User: The target is a nuclear transport factor 2 family protein from a Dehalococcoidia bacterium, and the binder is a nanobody.

Target: MATETASPTTLDTLIEERDITRVLMLYARAIDRIDPELLKSCFHPDAVLRYGDDTTPEAFAANAPNGLGAYRFTQHRVGNVIIDIEGDFAWCESYCLARHRIPSGEGKVDVDFLWGGRYVDRFERRNGEWRILRRTVVHDYTRYDPVTETWPGAPAFTQGQHSTDDIVYQR

Starting nanobody: QLQLVESGGGLVQAGGSMRLSCAASRNTLLDIVGWHRQAPGKQRELVAKIFWERTEYADSVKGRFTISRDNTKNTVYLQMNSLKVEDTAVYYCAALLALPFSEYWGQGTQVTVSS

Backbone model:
């Protein structure tokens, strides 16, 4: 029969799920602020990242500034998170909607590259810390949208930074 | 696994022209593609880079080299004009995909410019 010890969610289970969810949120921040050290911290050093081909956290983080720096900005939205914890392992599914602004040549409008997909992750807890041990990126769709209008009110707001100069790093 | 294949290298006289091609092994859009070169005894250097319609060039090749892409053929080109003996090198195509920022390199193609 199924284990009855977890009929209601325990406080420890809630804490574990919150910690796993925070890793997913910090991943999105690390990508959108181009923060390679934060990005690496989301993964165990021996993790395998399957983004089409396999890569490592070290290589992924080392290449991120060149790849992400080509865009004017990126915005990763991660949500719809399902976590199944079994001891020191957890299986996680999350959705990602990512917007990347591609700068255009002279006289042309910028283009937004939109990617929709999922992260299918295996987490492992080591020394009290959850990190991603294996990630499979599942592609669902892409779309290119010409940026044909700029909101005139935008300059009055604090501007997002595609770097660690962003206000989120100012406490 | 994605593979990049360079072609078009060879021997050319100074002042001549040559076009290098870089093709991907599967039908995928290459986000950031660069041509690098390595002359004997020197470090590999970036020569030209293309991302969408944005291009960048090393100072030593500006005005002489042109990088372009044909997404229908999944191919990136390096047009090299007014070649000089100092352009002699192995030329490598490299791609950096935006997701997951994986870096891929071709095996290189030799370009030799004779005086």
């Amino acid at each position: 029969m199924a284990t009855e010890t977890a009929s209601p969610t325990t406080l420890d289970t809630l804490i574990e799920e919150r910690d796993i969810t925070r890793v997913l949120m910090l991943y999105a921040r690390a990508i959108d602020r181009i923060d390679p050290e934060l990005l690496k911290s989301c993964f165990h050093p021996d993790a395998v990242l399957r983004y089409g081909d396999d890569t490592t956290p070290e290589a992924f983080a080392a290449n991120a500034p060149n790849g992400l720096g080509a865009y004017r900005f990126t915005q990763h939205r991660v949500g719809n998170v399902i976590i199944d914890i079994e001891g020191d392992f957890a299986w996680c599914e999350s959705y990602c909607l990512a917007r990347h602004r591609i700068p255009s040549g002279e006289g042309k409008v910028d283009v937004d590259f939109l990617w929709g997909g999922r992260y299918v992750d295996r987490f492992e807890r080591r020394n009290g810390e959850w990190r991603i041990l294996r990630r499979t990126v599942v592609h669902d769709y892409t779309r290119y949208d010409p940026v044909t209008e700029t909101w005139p009110g935008a300059p009055a707001f604090t501007q997002g930074q595609h770097s660690t100069d962003d206000i989120v790093y100012q406490r | 696994q994605l593979q990049l294949v360079e072609s078009g290298g060879g021997l050319v006289q100074a002042g001549g022209s040559m076009r290098l091609s870089c093709a991907a092994s599967r039908n995928t859009l290459l986000d950031i593609v660069g041509w690098h070169r390595q002359a004997p005894g020197k470090q590999r250097e970036l020569v030209a880079k293309i991302f969408w319609e944005r291009t960048e060039y090393a100072d030593s090749v500006k005005g002489r080299f042109t990088i372009s892409r044909d997404n229908t053929k999944n191919t990136v080109y390096l047009q090299m004009n007014s070649l000089k003996v100092e352009d002699t090198a192995v030329y490598y195509c490299a791609a950096l995909l935006a997701l997951p920022f994986s870096e891929y390199w071709g095996q290189g193609t030799q370009v030799t410019v004779s005086s």

How does this design sit?

Model: All structures and binding effects here are computed, not measured. Numbering is sequential along each chain.

In the binder's CDR3, F101 nestles among target F60, N63, A64, G67 and L68. In CDR2, F51 and W52 cover a patch around target I102, while E53 forms a salt bridge with target K108. Binder R26 and Y104 both engage target D53.

User: The first round mutates the binder from A to L at position 98 and P to R at position 100. Is that a gain or a loss for binding?

Model: A98 grazes target Y71, and P100 rests against target Y51, T55 and F60. The prediction is a wash, so neither mutation is kept. L98 meets target Y71 and F113, and R100 bonds to target D53 and the Y51 backbone. Polar contacts lost elsewhere may offset these additions.

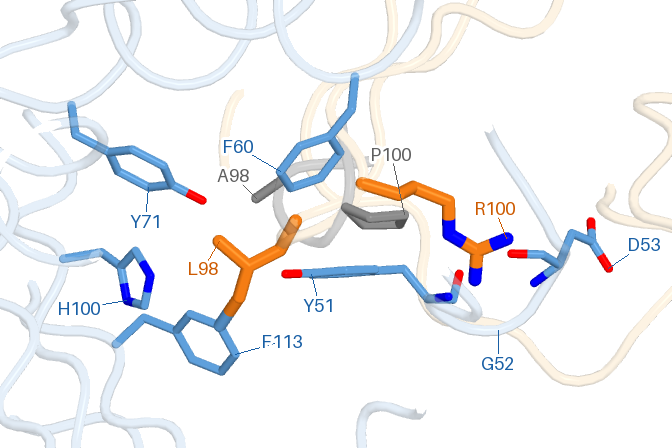
Binder A98 to L and P100 to R, old side chains gray and new orange, with target residues including Y51, D53 and Y71 in blue. Each close-up shows one of several predicted models, with close polar atoms joined by dashes; the text counts only contacts that most of the models share.

User: Estimate whether F to Y at position 51, with L to V at position 99, improves, impairs or maintains binding.

Model: F51 contacts target A70, Y71 and I102, and L99 contacts target W115. The pair is predicted to maintain binding and is set aside. Binder Y51 retains only target A70, and V99 shifts to target H100 and F113. Binder W52 picks up target A70 and Y71, perhaps compensating.

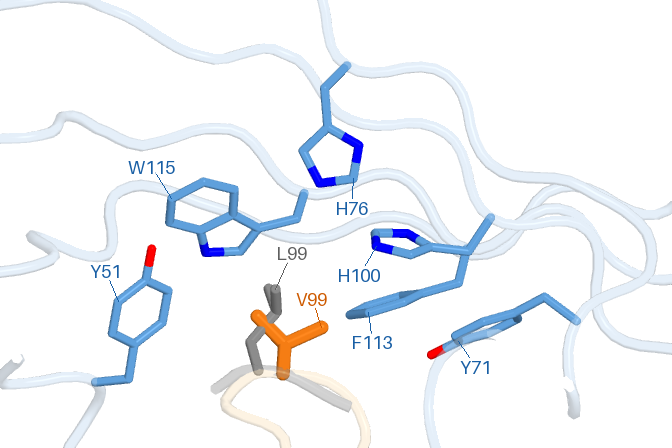
Binder L99 to V near target H100, F113 and W115.

User: Say what F to G at position 51 and L to F at position 96 do to the interaction.

Model: F51 covers the target's I102 patch, and L96 lies against target N66 and G67. The modelled interaction loosens, so both are dropped. No reliable pose emerges, leaving lost packing at 51 or crowding at 96 as guesses.

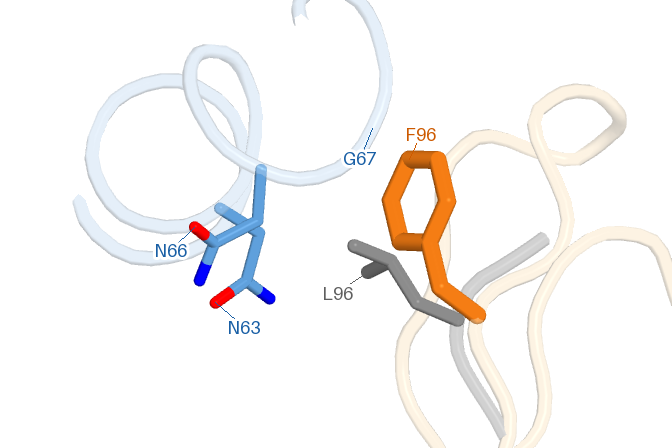
Binder L96 to F, laid onto the earlier pose beside target N63, N66 and G67.

User: Do R to Y at position 26 and F to P at position 51 leave binding intact?

Model: R26 pairs with target D53, and F51 sits on the same patch. No, predicted binding suffers, and the starting design stays. The pose is uncertain, though tyrosine cannot form that salt bridge and proline may distort CDR2.

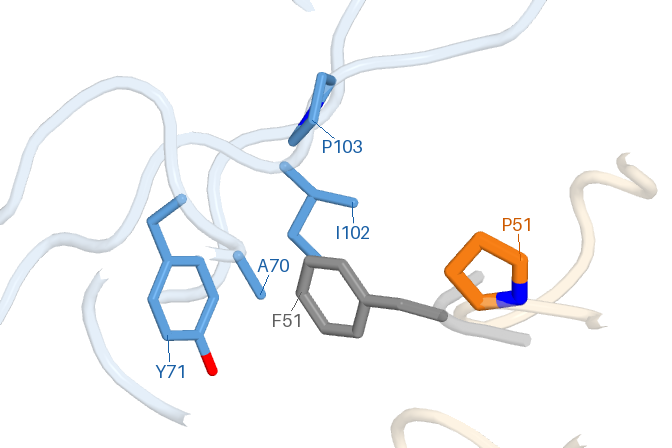
Binder F51 to P near target A70, Y71 and I102.

User: Is D to E at position 31 a gain or a loss?

Model: D31 skims target Y71. Seemingly neither, by prediction, so it is not kept. E31 only brushes target Y71 and Y144, probably too lightly to matter.

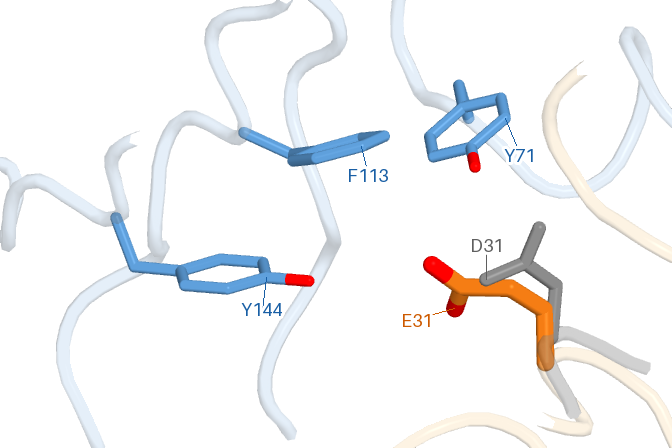
Binder D31 to E near target Y71 and Y144.

User: Estimate the effect of R to L at position 54.

Model: R54 just reaches target A70 and P103. Binding is expected to hold level, and arginine stays. Leucine settles against target P103, apparently a contact worth little.

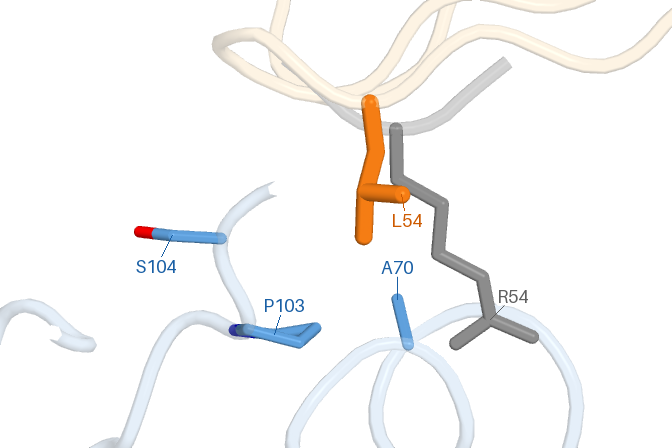
Binder R54 to L near target A70 and P103.

User: What does P to S at position 100 do to the interaction?

Model: P100 touches target Y51, T55 and F60. The predicted interaction tightens, making this the best design so far. Serine keeps only target Y51, so contacts do not explain the gain; a freer backbone may let CDR3 settle.

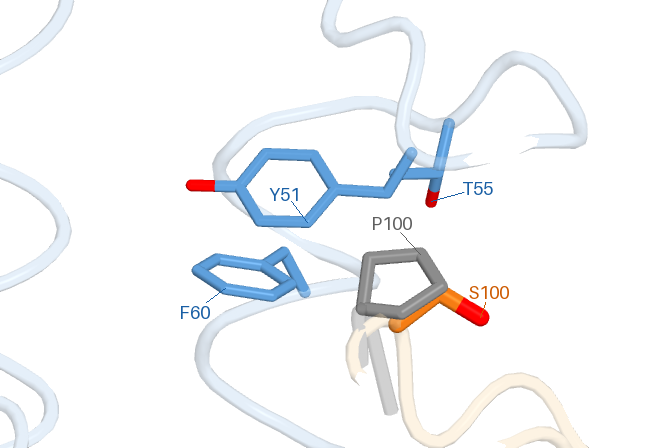
Binder P100 to S near target Y51, T55 and F60.

User: Does R to K at position 26 leave binding intact?

Model: R26 forms a salt bridge with target D53. Yes, computed binding is essentially untouched, and arginine remains. Lysine, also positive, makes the same bridge.

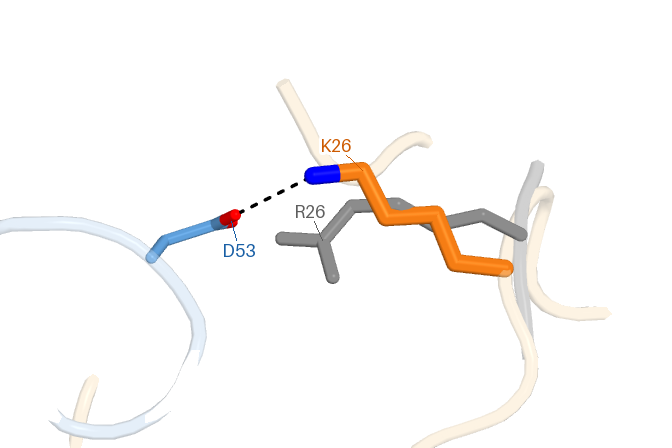
Binder R26 to K beside target D53.

User: Is R to S at position 54 a gain or a loss?

Model: R54 now grazes only target P103. A predicted wash, so it is not adopted. Serine grazes it too, again suggesting a tolerant position.

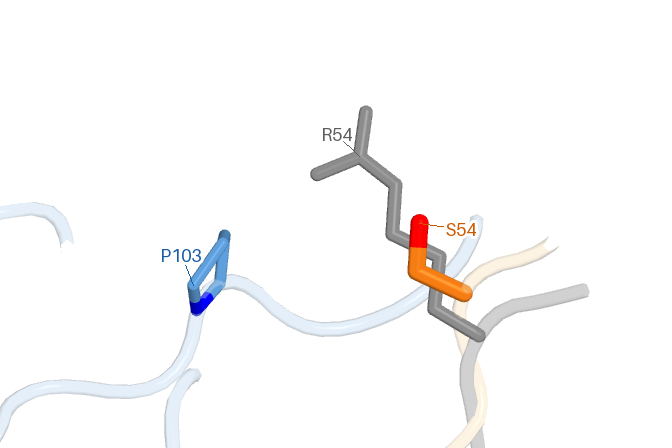
Binder R54 to S beside target P103.

User: Estimate how L to I at position 29 affects binding.

Model: L29 lightly touches target F113. The mutation likely maintains modelled binding and is left behind. Isoleucine has no lasting target contact, but there seems little to lose.

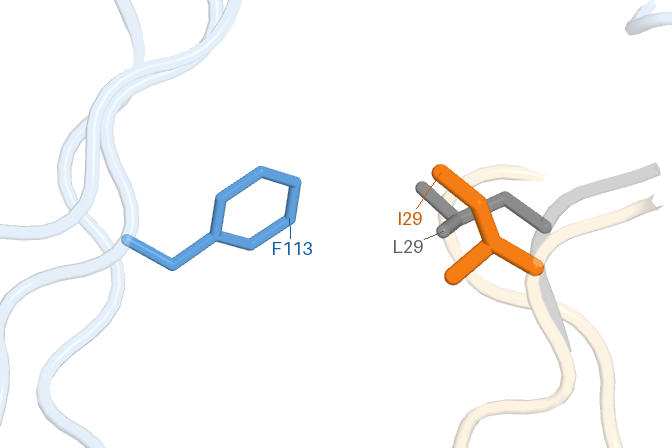
Binder L29 to I near target F113.

User: Say what L to V at position 99 and S to N at position 100 do.

Model: L99 leans on target W115, and S100 on target Y51. The predicted interaction loosens, so neither carries forward. N100 adds a hydrogen bond to the target's Y51 backbone, but V99 leaves target W115. Since valine is tolerated in an earlier pairing, the larger residue at 100 may contribute.

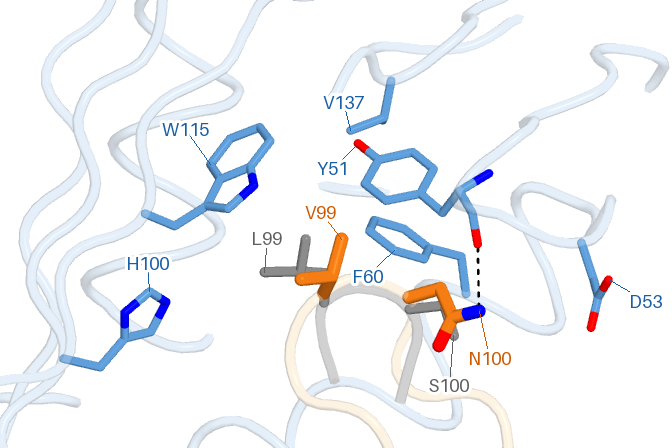
Binder L99 to V and S100 to N near target Y51, F60 and W115.

User: Do L to G at position 30 and L to N at position 96 leave binding intact?

Model: L30 has no stable target contact, while L96 rests on target N66. Yes, and predicted binding improves, so both join the best design so far. G30 stays clear, and N96 skims target N63, N66 and G67. Binder E103 gains target N63, while R26 loses target D53 and W52 loses target V111. Asparagine may suit this polar edge, or glycine may relax CDR1; neither is tested alone.

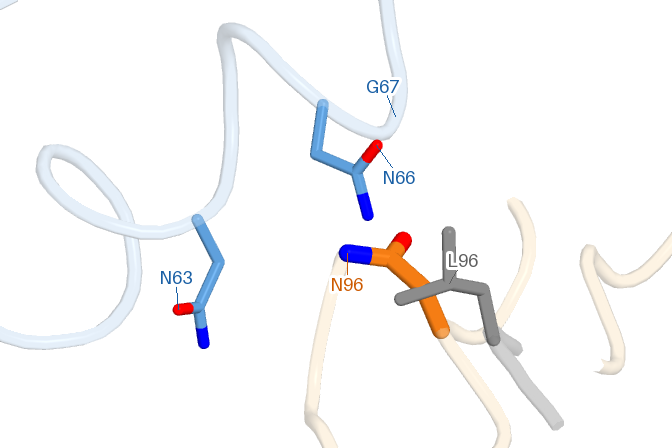
Binder L96 to N near target N63, N66 and G67.

User: Is L to S at position 99 a gain or a loss?

Model: L99 still contacts target W115. Neither, the prediction suggests, so leucine stays. Serine hydrogen-bonds to the target's Y51 backbone, possibly making up for lost packing.

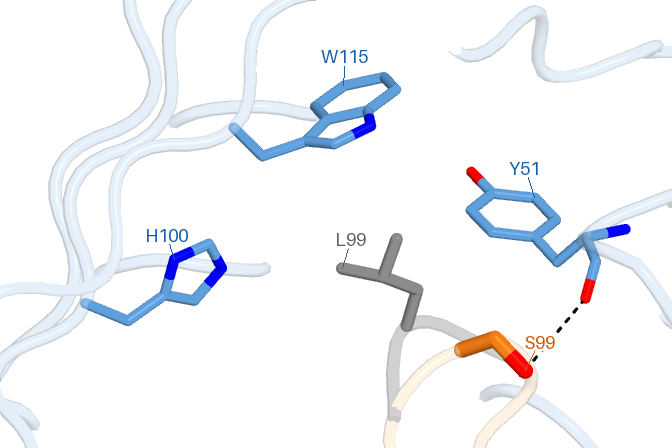
Binder L99 to S near target Y51 and W115.

User: Estimate the effect of I to V at position 32 with S to R at position 100.

Model: I32 lies against target G67 and A70, and S100 against target Y51. The pair is expected to impair binding severely and is discarded. V32 merely brushes target N66 and A70, while R100 meets target Y51 without its earlier salt bridge. Thinner packing and a bulky, unpaired charge could both cost.

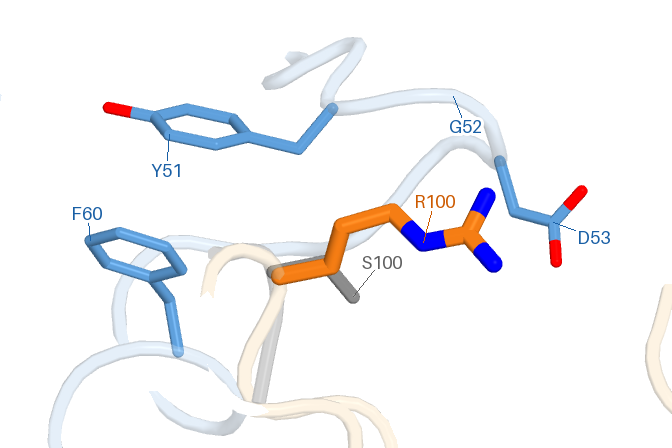
Binder S100 to R near target Y51, D53 and F60.

User: What do F to L at position 51 and L to V at position 97 do to the interaction?

Model: F51 covers target A70, Y71 and I102, and L97 grazes target D53. The computed interaction tightens, and both are kept. L51 holds the same partners, V97 has no steady target contact, and binder F101 now reaches target I31. Smaller side chains may permit closer seating, though neither mutation earns separate credit.

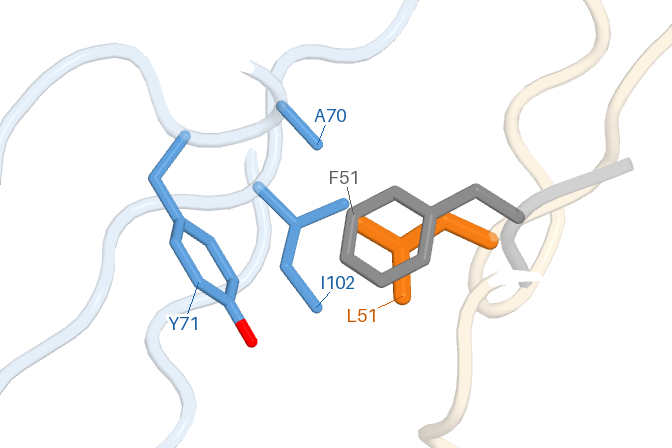
Binder F51 to L near target A70, Y71 and I102.

User: Do A to V at position 98 and S to F at position 100 leave binding intact?

Model: A98 skims target Y71 and F113, and S100 touches target Y51. No, predicted binding falls sharply, so both are dropped. V98 presses on target Y71 and F100 on target Y51, but binder F101 loses target G67 and E103 loses target N63. The added bulk may displace the loop.

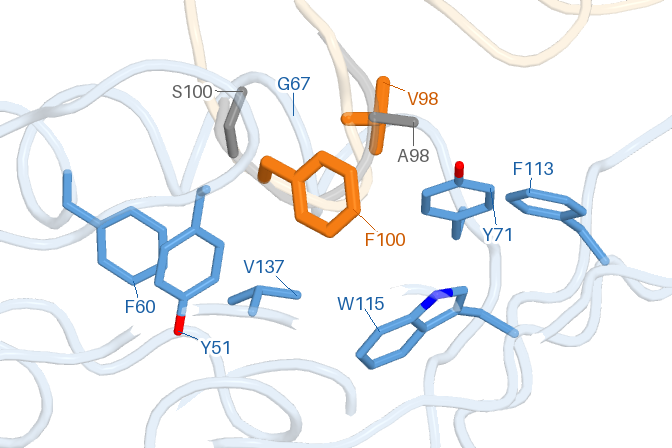
Binder A98 to V and S100 to F near target Y51, G67 and Y71.

User: Which design is best overall?

Model: The one carrying G30, L51, N96, V97 and S100, which is predicted to bind far better than the start, with a confidently modelled interface.

Final nanobody: QLQLVESGGGLVQAGGSMRLSCAASRNTLGDIVGWHRQAPGKQRELVAKILWERTEYADSVKGRFTISRDNTKNTVYLQMNSLKVEDTAVYYCAANVALSFSEYWGQGTQVTVSS

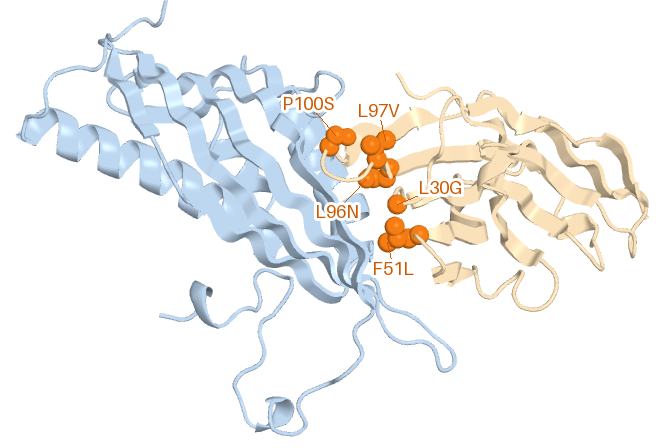
The whole final complex, target pale blue and binder pale orange, with side chains that differ from the start as orange spheres.

User: What does this target want from a binder?

Model: The predictions favor hydrophobic packing on two patches. Binder F101 sits among target I31, F60, A64 and L68, while binder L51 and W52 cover target A70, Y71, I102, V111 and Y144. Binder I32 and L99 add packing nearby. Polar links complete the site: binder E53 to target K108, E103 to target N66, and Q1 and Y104 to target D53. Those links, W52 and F101 are never mutated, so their importance is inferred from contacts.

The clearest preference is for a small serine at binder position 100, the only gain isolated by a single mutation. Leucine at 51 with valine at 97, and asparagine at 96 with glycine at 30, are favored as pairs. Positions 29, 31 and 54 tolerate the substitutions tried, and 99 accepts serine.

Judging from paired mutations, the predictions disfavor glycine or proline at 51 and, above all, replacing S100 with something bulky. They favor a compact loop beside F101 over simply adding contacts.